# Substitutions in a minibinder directed at phosphopantetheine adenylyltransferase

The target is phosphopantetheine adenylyltransferase, a bacterial enzyme of coenzyme A biosynthesis. The site lies toward its C-terminus, on a helix and the flanking loops, and the binder is a 66-residue minibinder that meets it with two helices. All structures here are modeled, and every effect on binding is a prediction drawn from them, not a measurement.

Target sequence: MKTKAIYPGSFDPITFGHLDLLKRSRKLFDDLTIAVVVNPHKKALFTIDERVKMIKQATKGYGDIKVDKFDGLLVSYAKKVKANVIIRGLRAIADFEYEFQMALVNRSLNNQLDMVYMMPSVEYTYLSSSIVREVSSLGGDVSKFVPPFIVDRLKEKLKNA

Starting binder sequence: MITKEEKDAIAKKLVNLGLEEIDKNPLVAAQLFEYAKELREQKTPEEAEEKAKQAEAFIDRVLRSR

Structure prediction before any mutation:
């Protein structure tokens, strides 16, 4: 039976923290999909199409990685695409008890679905898209957080803020 | 009463210090960035003033630890 893994998130934008986990996940799973969530009730900096395009560019050379978008419940999407594994990153401030409870809930709703949690590399321990957006909006240098083309996209998008 | 300009100035100070600390103290840098975000997210001047005091106290601790 072929294992299908999905890595869900907003990716607004994708960061070196995400790319680190994707590179490591690629070594574990041949069938890997990056699933970008569509949430019409959340203000995103980049549109869903912009995020998908940036992810595809950032993951060139990571092998055959699929990029998809979804709305609604993650567990419903996982069942629809017949995914076996959801990949999550654990940041150093992450509430482990909360993540453990959510993993148990998700498995009770779909017993064919497992959660895999991956620790970030030390240098990306606290790196999130929201921090990248905040630092960039204040004129800070985010070149250590995202690839150069995304630094440029952030500058362009925040010019009009 | 703290103004938007004062909030932004403190947030810039937090970000700049975080960027200085990121290579040696990534946990400290992360907390500095979180303070900057939280400060700019406050809805009332009273909440912003309290957050600003907390952030500046943390800046002092970071600078004294050098």
């Amino acid at each position: 039976m072929k294992t299908k893994a999905i890595y869900p998130g907003s990716f607004d934008p994708i960061t070196f923290g995400h790319l680190d986990l994707l590179k490591r996940s690629r070594k574990l799973f041949d069938d890997l999909t990056i699933a970008v969530v569509v949430n019409p009730h959340k203000k995103a900096l980049f549109t869903i199409d912009e995020r998908v395009k940036m992810i595809k560019q950032a993951t060139k050379g990571y092998g055959d990685i699929k990029v998809d978008k979804f709305d609604g419940l993650l567990v419903s999407y996982a069942k629809k695409v017949k995914a076996n594994v959801i990949i999550r990153g654990l940041r150093a401030i992450a509430d482990f008890e909360y993540e453990f409870q959510m993993a148990l809930v998700n498995r009770s709703l779909n017993n064919q679905l497992d959660m895999v949690y991956m620790m970030p590399s030390v240098e990306y321990t606290y790196l999130s898209s929201s921090i990248v957006r905040e630092v960039s909006s204040l004129g800070g240098d985010v070149s250590k957080f995202v690839p150069p083309f995304i630094v440029d996209r952030l500058k362009e998008k925040l010019k009009n803020a | 009463m703290i103004t938007k300009e004062e909030k932004d100035a403190i947030a810039k100070k937090l970000v700049n210090l975080g960027l200085e600390e990121i290579d040696k103290n990534p946990l400290v840098a992360a907390q500095l960035f979180e303070y900057a975000k939280e400060l700019r997210e406050q809805k009332t001047p009273e909440e912003a003033e309290e957050k600003a005091k907390q952030a500046e106290a943390f800046i002092d601790r970071v600078l004294r630890s050098r």

The target helix presents Ser130, Ile131, Arg133, Glu134, Val135, Ser137 and Leu138, while the loops supply Glu123, Tyr126, Leu127, Gly140, Asp141, Lys144 and Phe145. At the outset, the binder's first helix lies against target Val135, Leu138, Gly140 and Phe145, and its Asp23 forms a salt bridge with target Lys144. The second helix stretches from target Tyr126 to Leu138. Each trial alters the current lead, the best design so far, which is initially the starting binder.

## Trial 1. Position 40

Glycine in place of Arg40 is predicted to make the binder hold the target less well. The arginine, on the second helix, forms a salt bridge with target Glu134, donates a hydrogen bond to Ser137 and rests against Leu138. Glycine can supply none of these side-chain interactions, and the variant cannot be placed reliably on the target. Arginine stays.

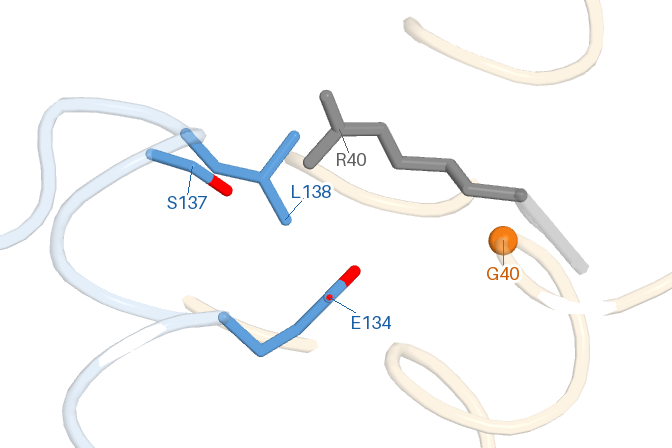
Glycine in place of binder Arg40, with the old side chain in gray, the new residue in orange and target Glu134, Ser137 and Leu138 in blue. Throughout, dashed lines are the polar contacts of just the one model drawn; the text follows the consensus of the predictions, so the two can differ.

## Trial 2. Position 19

With alanine in place of Leu19, the binder is likely much looser than the current lead. The leucine reaches from the first helix to target Gly140, where the absence of a side chain leaves room for close approach. Alanine is probably too short to fill that space, and no dependable binding arrangement emerges. Leucine is retained.

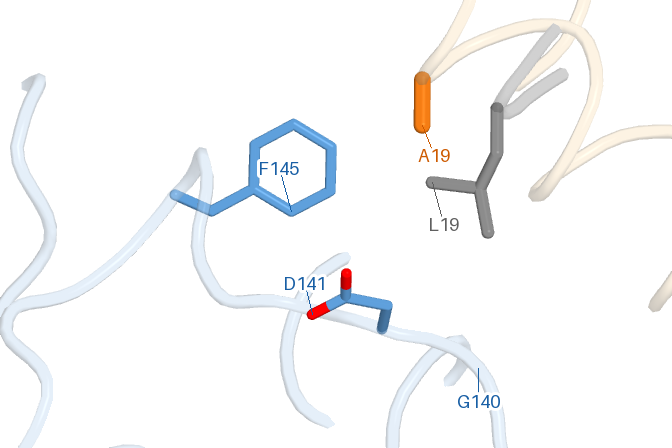
Alanine in place of binder Leu19, near target Gly140, Asp141 and Phe145.

## Trial 3. Positions 15 and 36

Isoleucine in place of Val15 and glycine in place of Ala36 are evaluated together, and the result is a looser predicted binder. Val15 sits against target Val135 and Leu138, while Ala36 only grazes target Glu134. The variant's position on the target is uncertain. Isoleucine might crowd a snug contact, or glycine might loosen the second helix, but the effects cannot be separated. Neither is kept.

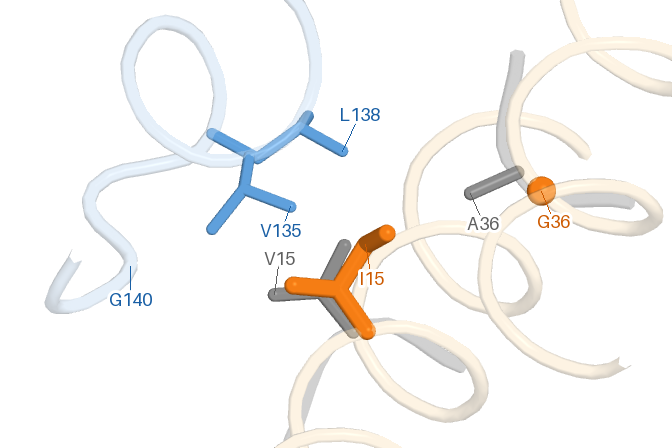
Isoleucine in place of binder Val15 and glycine in place of Ala36, with target Val135, Leu138 and Gly140.

## Trial 4. Position 22

Against the target, the form with tryptophan in place of Ile22 is predicted to perform better than the current lead. Both side chains contact target Phe145 from the first helix, and binder Leu19 now meets that ring too. The broad indole plausibly covers this hydrophobic patch more fully and helps its neighbor settle. This variant becomes the current lead.

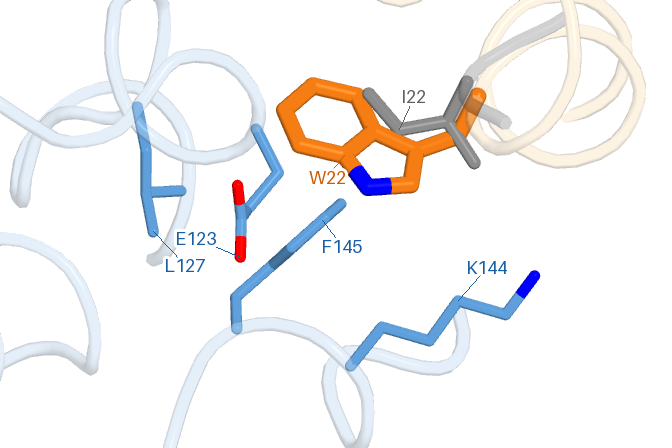
Tryptophan in place of binder Ile22, among target Glu123, Leu127, Lys144 and Phe145.

## Trial 5. Position 12

The modeled effect of asparagine in place of Lys12 is reduced engagement of the target. In the current lead this first-helix lysine only brushes target Leu138, as does asparagine. Binder Trp22 even gains a contact with target Tyr126, so the contacts do not explain the decline. Lysine remains.

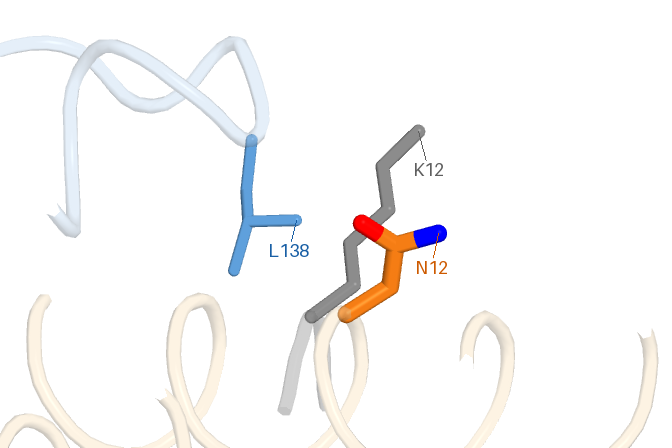
Asparagine in place of binder Lys12, beside target Leu138.

## Trial 6. Position 36

Tyrosine in place of Ala36 makes predicted binding much worse. The alanine lies just within reach of target Glu134, close to where binder Lys37 and Arg40 engage that residue. A bulky ring may not fit there, although the model yields no trustworthy complex in which to check. The substitution is discarded.

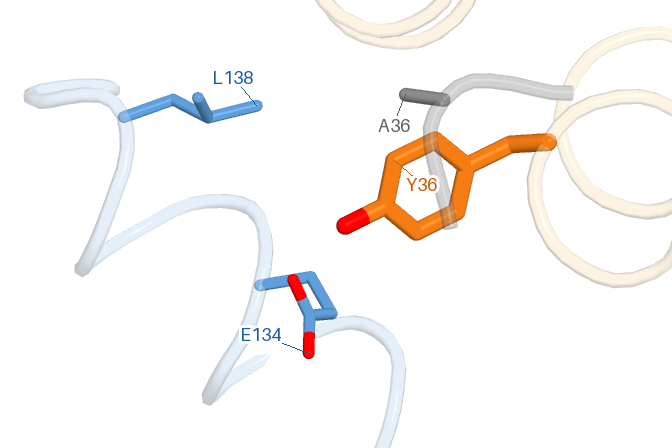
Tyrosine in place of binder Ala36, near target Glu134 and Leu138.

## Trial 7. Position 12

With alanine in place of Lys12, binding is likely looser than in the current lead. The contact with target Leu138 is again marginal both before and after. Since alanine favors helices, poor helix formation is an unlikely common cause for this result and that of asparagine. The lysine's length or charge may matter in a way the contacts do not reveal, and it is kept.

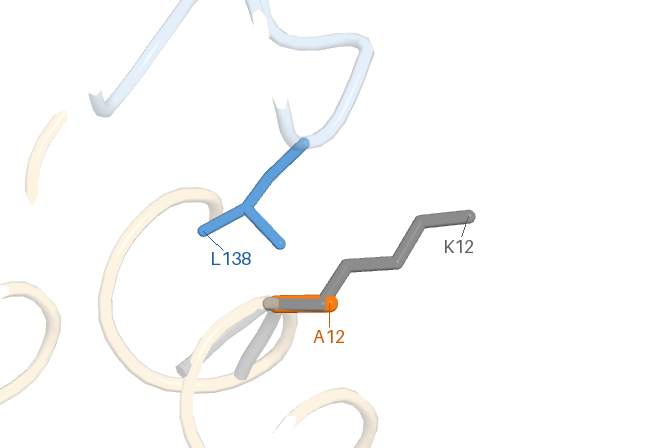
Alanine in place of binder Lys12, beside target Leu138.

## Trial 8. Position 36

Serine in place of Ala36 is evaluated next, and the resulting binder is predicted to be tighter. Where alanine scarcely reaches target Glu134, serine lies against it and forms a hydrogen bond. Binder Lys37 also gains a backbone hydrogen bond with that glutamate. A small hydroxyl group seems to suit the carboxylate without the bulk of tyrosine. Ser36 joins Trp22 in the current lead.

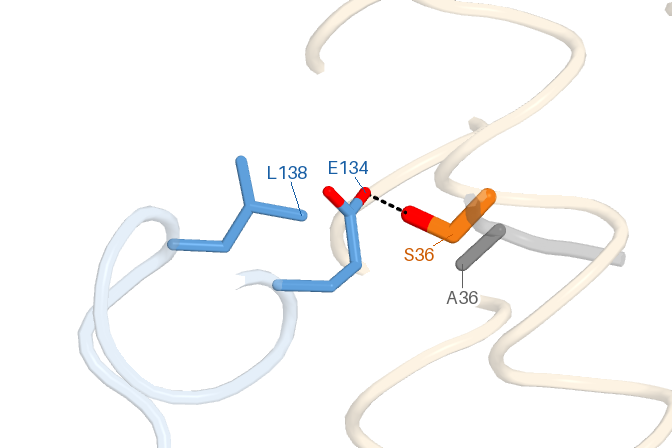
Serine in place of binder Ala36, with target Glu134 and Leu138.

## Trial 9. Position 19

The form with glycine in place of Leu19 is expected to perform far worse against the target. Leucine now contacts target Val135, Gly140 and Phe145, whereas glycine makes only a glancing approach to target Lys144. As with alanine, shortening the residue probably leaves a hydrophobic hollow unfilled. The current lead is unchanged.

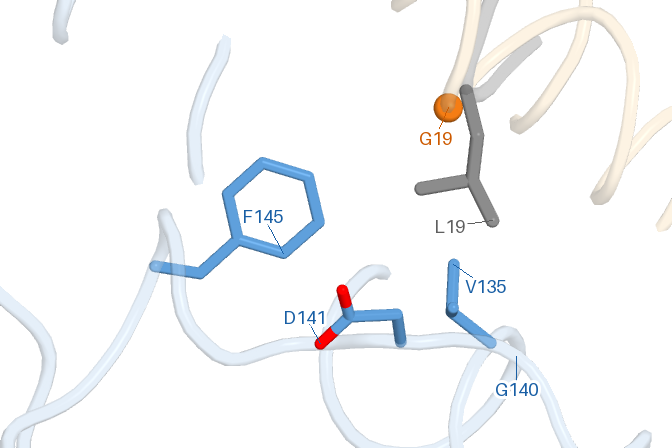
Glycine in place of binder Leu19, with target Val135, Gly140, Asp141 and Phe145.

## Trial 10. Positions 12 and 40

The combined effect of methionine in place of Lys12 and isoleucine in place of Arg40 is a large predicted drop in engagement. In the current lead both original residues touch target Leu138, and the arginine also bonds to target Glu134 and Ser137. Hydrophobic replacements cannot reproduce those polar bonds, and no reliable complex is obtained. Either substitution could contribute, and both are dropped.

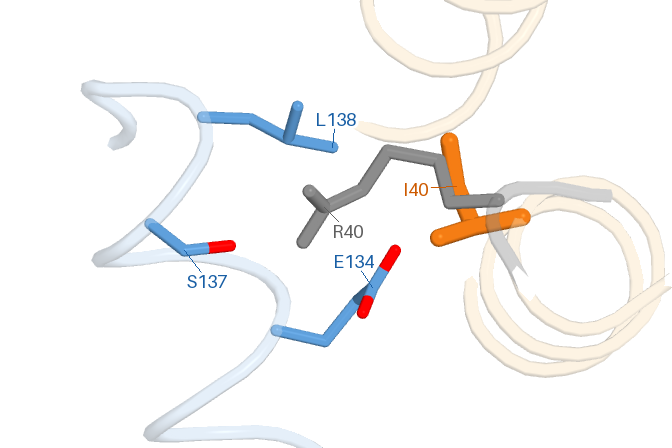
Isoleucine in place of binder Arg40, near target Glu134, Ser137 and Leu138.

## Trial 11. Position 19

Asparagine in place of Leu19 makes the binder bind less well in the model. It trades leucine's contacts with target Val135, Gly140 and Phe145 for contact with target Asp141, including a hydrogen bond to its backbone. Binder Asp23 also comes to rest against target Lys144. These polar gains apparently fall short of repaying the lost hydrophobic packing, so leucine stays.

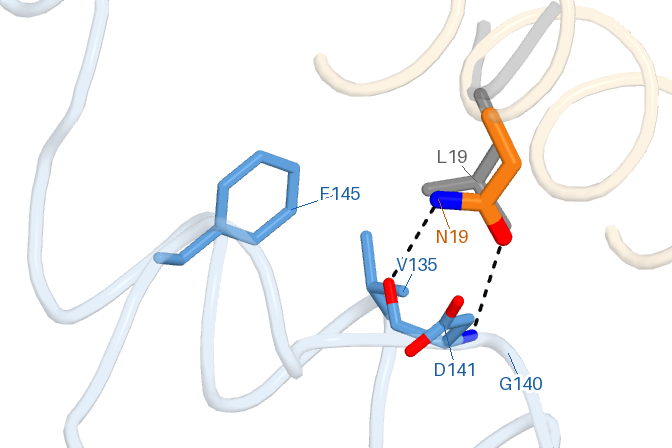
Asparagine in place of binder Leu19, with target Val135, Gly140, Asp141 and Phe145.

## Trial 12. Positions 16 and 37

With arginine in place of Asn16 and tyrosine in place of Lys37, the binder is likely on a par with the current lead. Neither residue at position 16 makes lasting contact with the target. Tyrosine preserves the lysine's packing and backbone hydrogen bond with target Glu134 but loses its hydrogen bond to target Ser130. That bond may be dispensable, unless the arginine masks its loss. The pair is not carried forward.

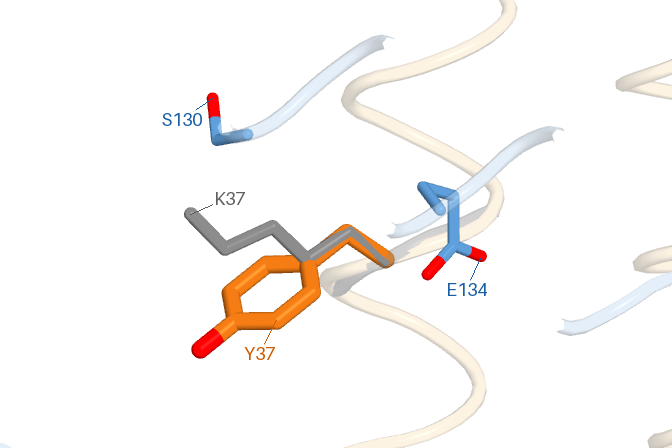
Tyrosine in place of binder Lys37, with target Ser130 and Glu134.

## Trial 13. Position 40

The substitution evaluated here is phenylalanine in place of Arg40, and it gives a far looser predicted binder. The bonds to target Glu134 and Ser137 disappear, and the ring does not even maintain contact with target Leu138. Bulk alone appears to be no replacement for a long, flexible side chain with a positive tip. Arginine is retained.

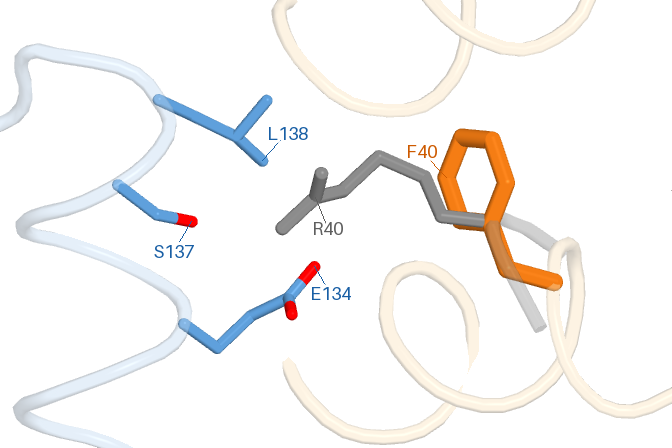
Phenylalanine in place of binder Arg40, near target Glu134, Ser137 and Leu138.

## Trial 14. Positions 15 and 22

Against the target, the form with threonine in place of Val15 and glutamine in place of Trp22 is predicted to perform far worse. The valine meets target Val135 and Leu138, and the tryptophan now spans target Tyr126, Leu127 and Phe145. Both substitutions put polar groups where hydrophobic surfaces meet, which may explain why the binder finds no well-defined position. Their separate costs are unknown, and neither is adopted.

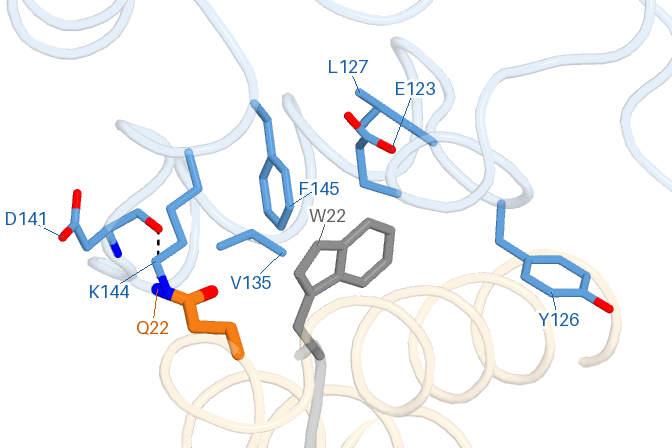
Glutamine in place of binder Trp22, with target residues including Tyr126, Leu127 and Phe145.

## Trial 15. Position 33

The computed effect of isoleucine in place of Phe33 is improved engagement of the target. From the second helix, phenylalanine contacts target Ile131, Val135 and Phe145. Isoleucine keeps Ile131 and Val135, gives up Phe145 and adds Glu134, while binder Trp22 now reaches target Ile131. The smaller side chain may let the tryptophan and the target helix fit together more closely. Ile33 enters the current lead.

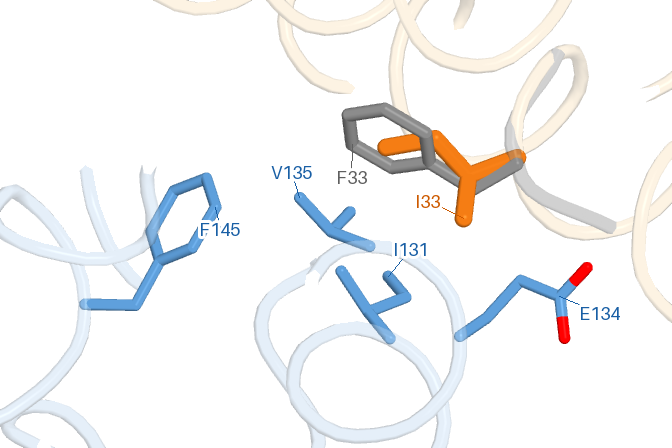
Isoleucine in place of binder Phe33, with target Ile131, Glu134, Val135 and Phe145.

## Trial 16. Positions 27 and 40

Valine in place of Leu27, together with phenylalanine in place of Arg40, makes modeled binding much worse. Valine preserves the leucine's contact with target Tyr126, but phenylalanine again loses the arginine's hold on target Glu134, Ser137 and Leu138. Given trial 13, phenylalanine is the likelier cause, and the effect of valine remains unresolved. Both are set aside.

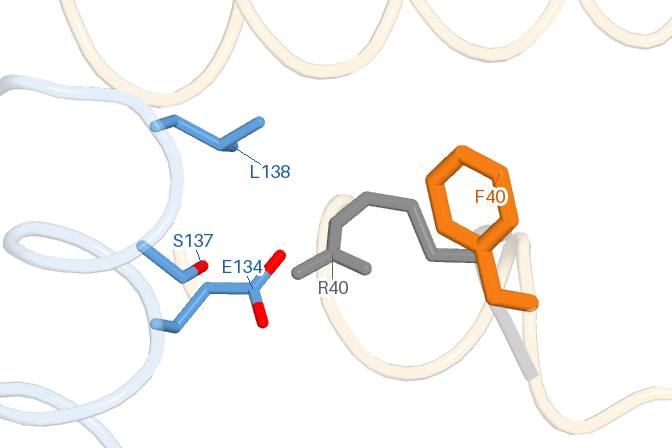
Phenylalanine in place of binder Arg40, shown with target Glu134, Ser137 and Leu138.

## Trial 17. Positions 16 and 35

With aspartate in place of Asn16 and glycine in place of Tyr35, the binder is likely tighter than the current lead. Neither position keeps consistent contact with the target before or after. The only new feature is binder Lys37 approaching target Arg133, a pairing of like charges that would ordinarily be unfavorable. The contacts therefore do not explain the gain, nor can it be assigned to either substitution. Both are carried forward.

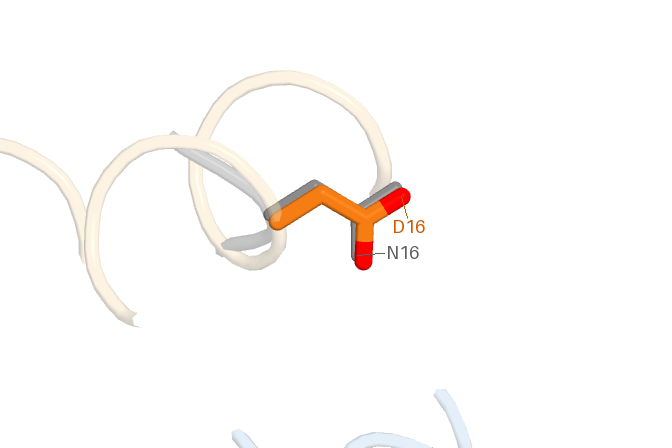
Aspartate in place of binder Asn16, with no target residue close enough to be drawn.

## Trial 18. Position 40

Glutamine in place of Arg40 is evaluated, and the resulting binder is predicted to be looser than the current lead. Glutamine forms a hydrogen bond with target Glu134, but the salt bridge, the bond to target Ser137 and the contact with Leu138 are lost. A shorter, neutral side chain seems to do only part of arginine's work. The substitution is not kept.

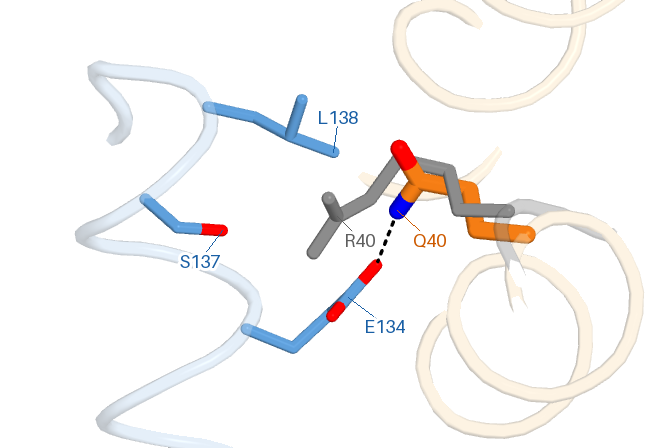
Glutamine in place of binder Arg40, with target Glu134, Ser137 and Leu138.

## Trial 19. Position 19

The form with lysine in place of Leu19 is expected to perform far worse against the target. Lysine still touches target Val135 and reaches Asp141, though without a salt bridge, and it loses Gly140 and Phe145. Binder Ala30 also parts from target Tyr126. A charged, unbranched chain appears to fill this hydrophobic space poorly, and leucine remains.

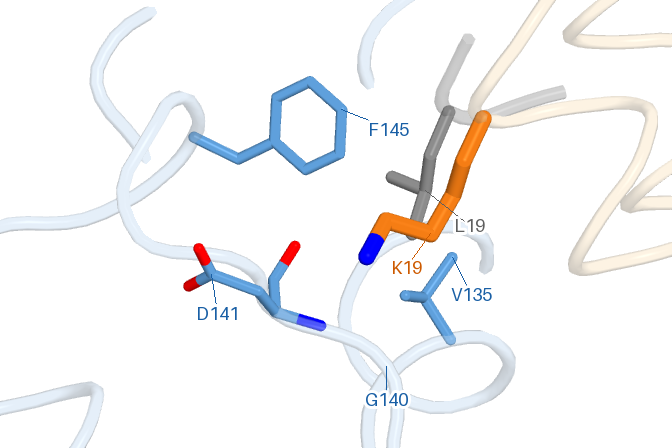
Lysine in place of binder Leu19, with target Val135, Gly140, Asp141 and Phe145.

## What the target asks of a binder

The best design overall is that of trial 17, which carries Asp16, Trp22, Ile33, Gly35 and Ser36. It is predicted to bind far better than the starting binder, and its interface is modeled with confidence.

Final binder sequence: MITKEEKDAIAKKLVDLGLEEWDKNPLVAAQLIEGSKELREQKTPEEAEEKAKQAEAFIDRVLRSR

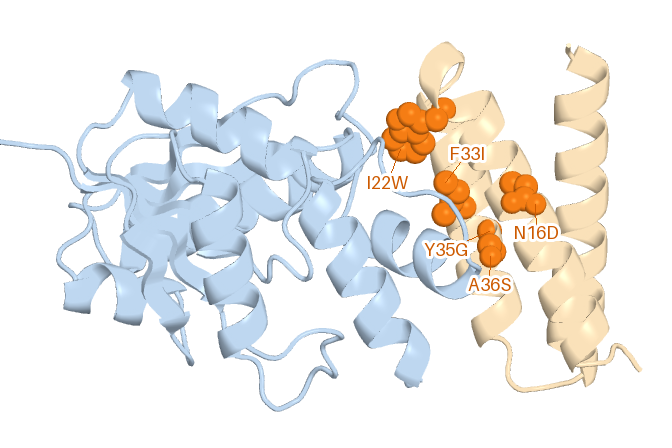
The whole final complex, with the target in pale blue, the binder in pale orange and the side chains that differ from the start as orange spheres.

The predictions favor a well-fitted hydrophobic center. Leucine at binder position 19 covers target Val135, Gly140 and Phe145, a large aromatic at 22 spans target Tyr126, Leu127, Ile131 and Phe145, and the more compact isoleucine is preferred to phenylalanine at 33. Binder Val15 meets target Val135 and Leu138, binder Pro26, Leu27 and Ala30 lie along target Tyr126, and binder Asp23 pairs with target Lys144, although none of these binder residues is tested alone.

Around target Glu134, the predictions favor hydrogen-bond donors of the appropriate reach: a small serine at binder position 36 and a long, positive arginine at 40, which also engages target Ser137 and Leu138. Position 37 appears more tolerant. Lys12 and the pairing of Asp16 with Gly35 are favored for reasons the contacts leave open. The models argue against small, polar or charged residues at 19, against making 15 and 22 polar together, against a bulky ring at 36, and against every replacement tried for Arg40.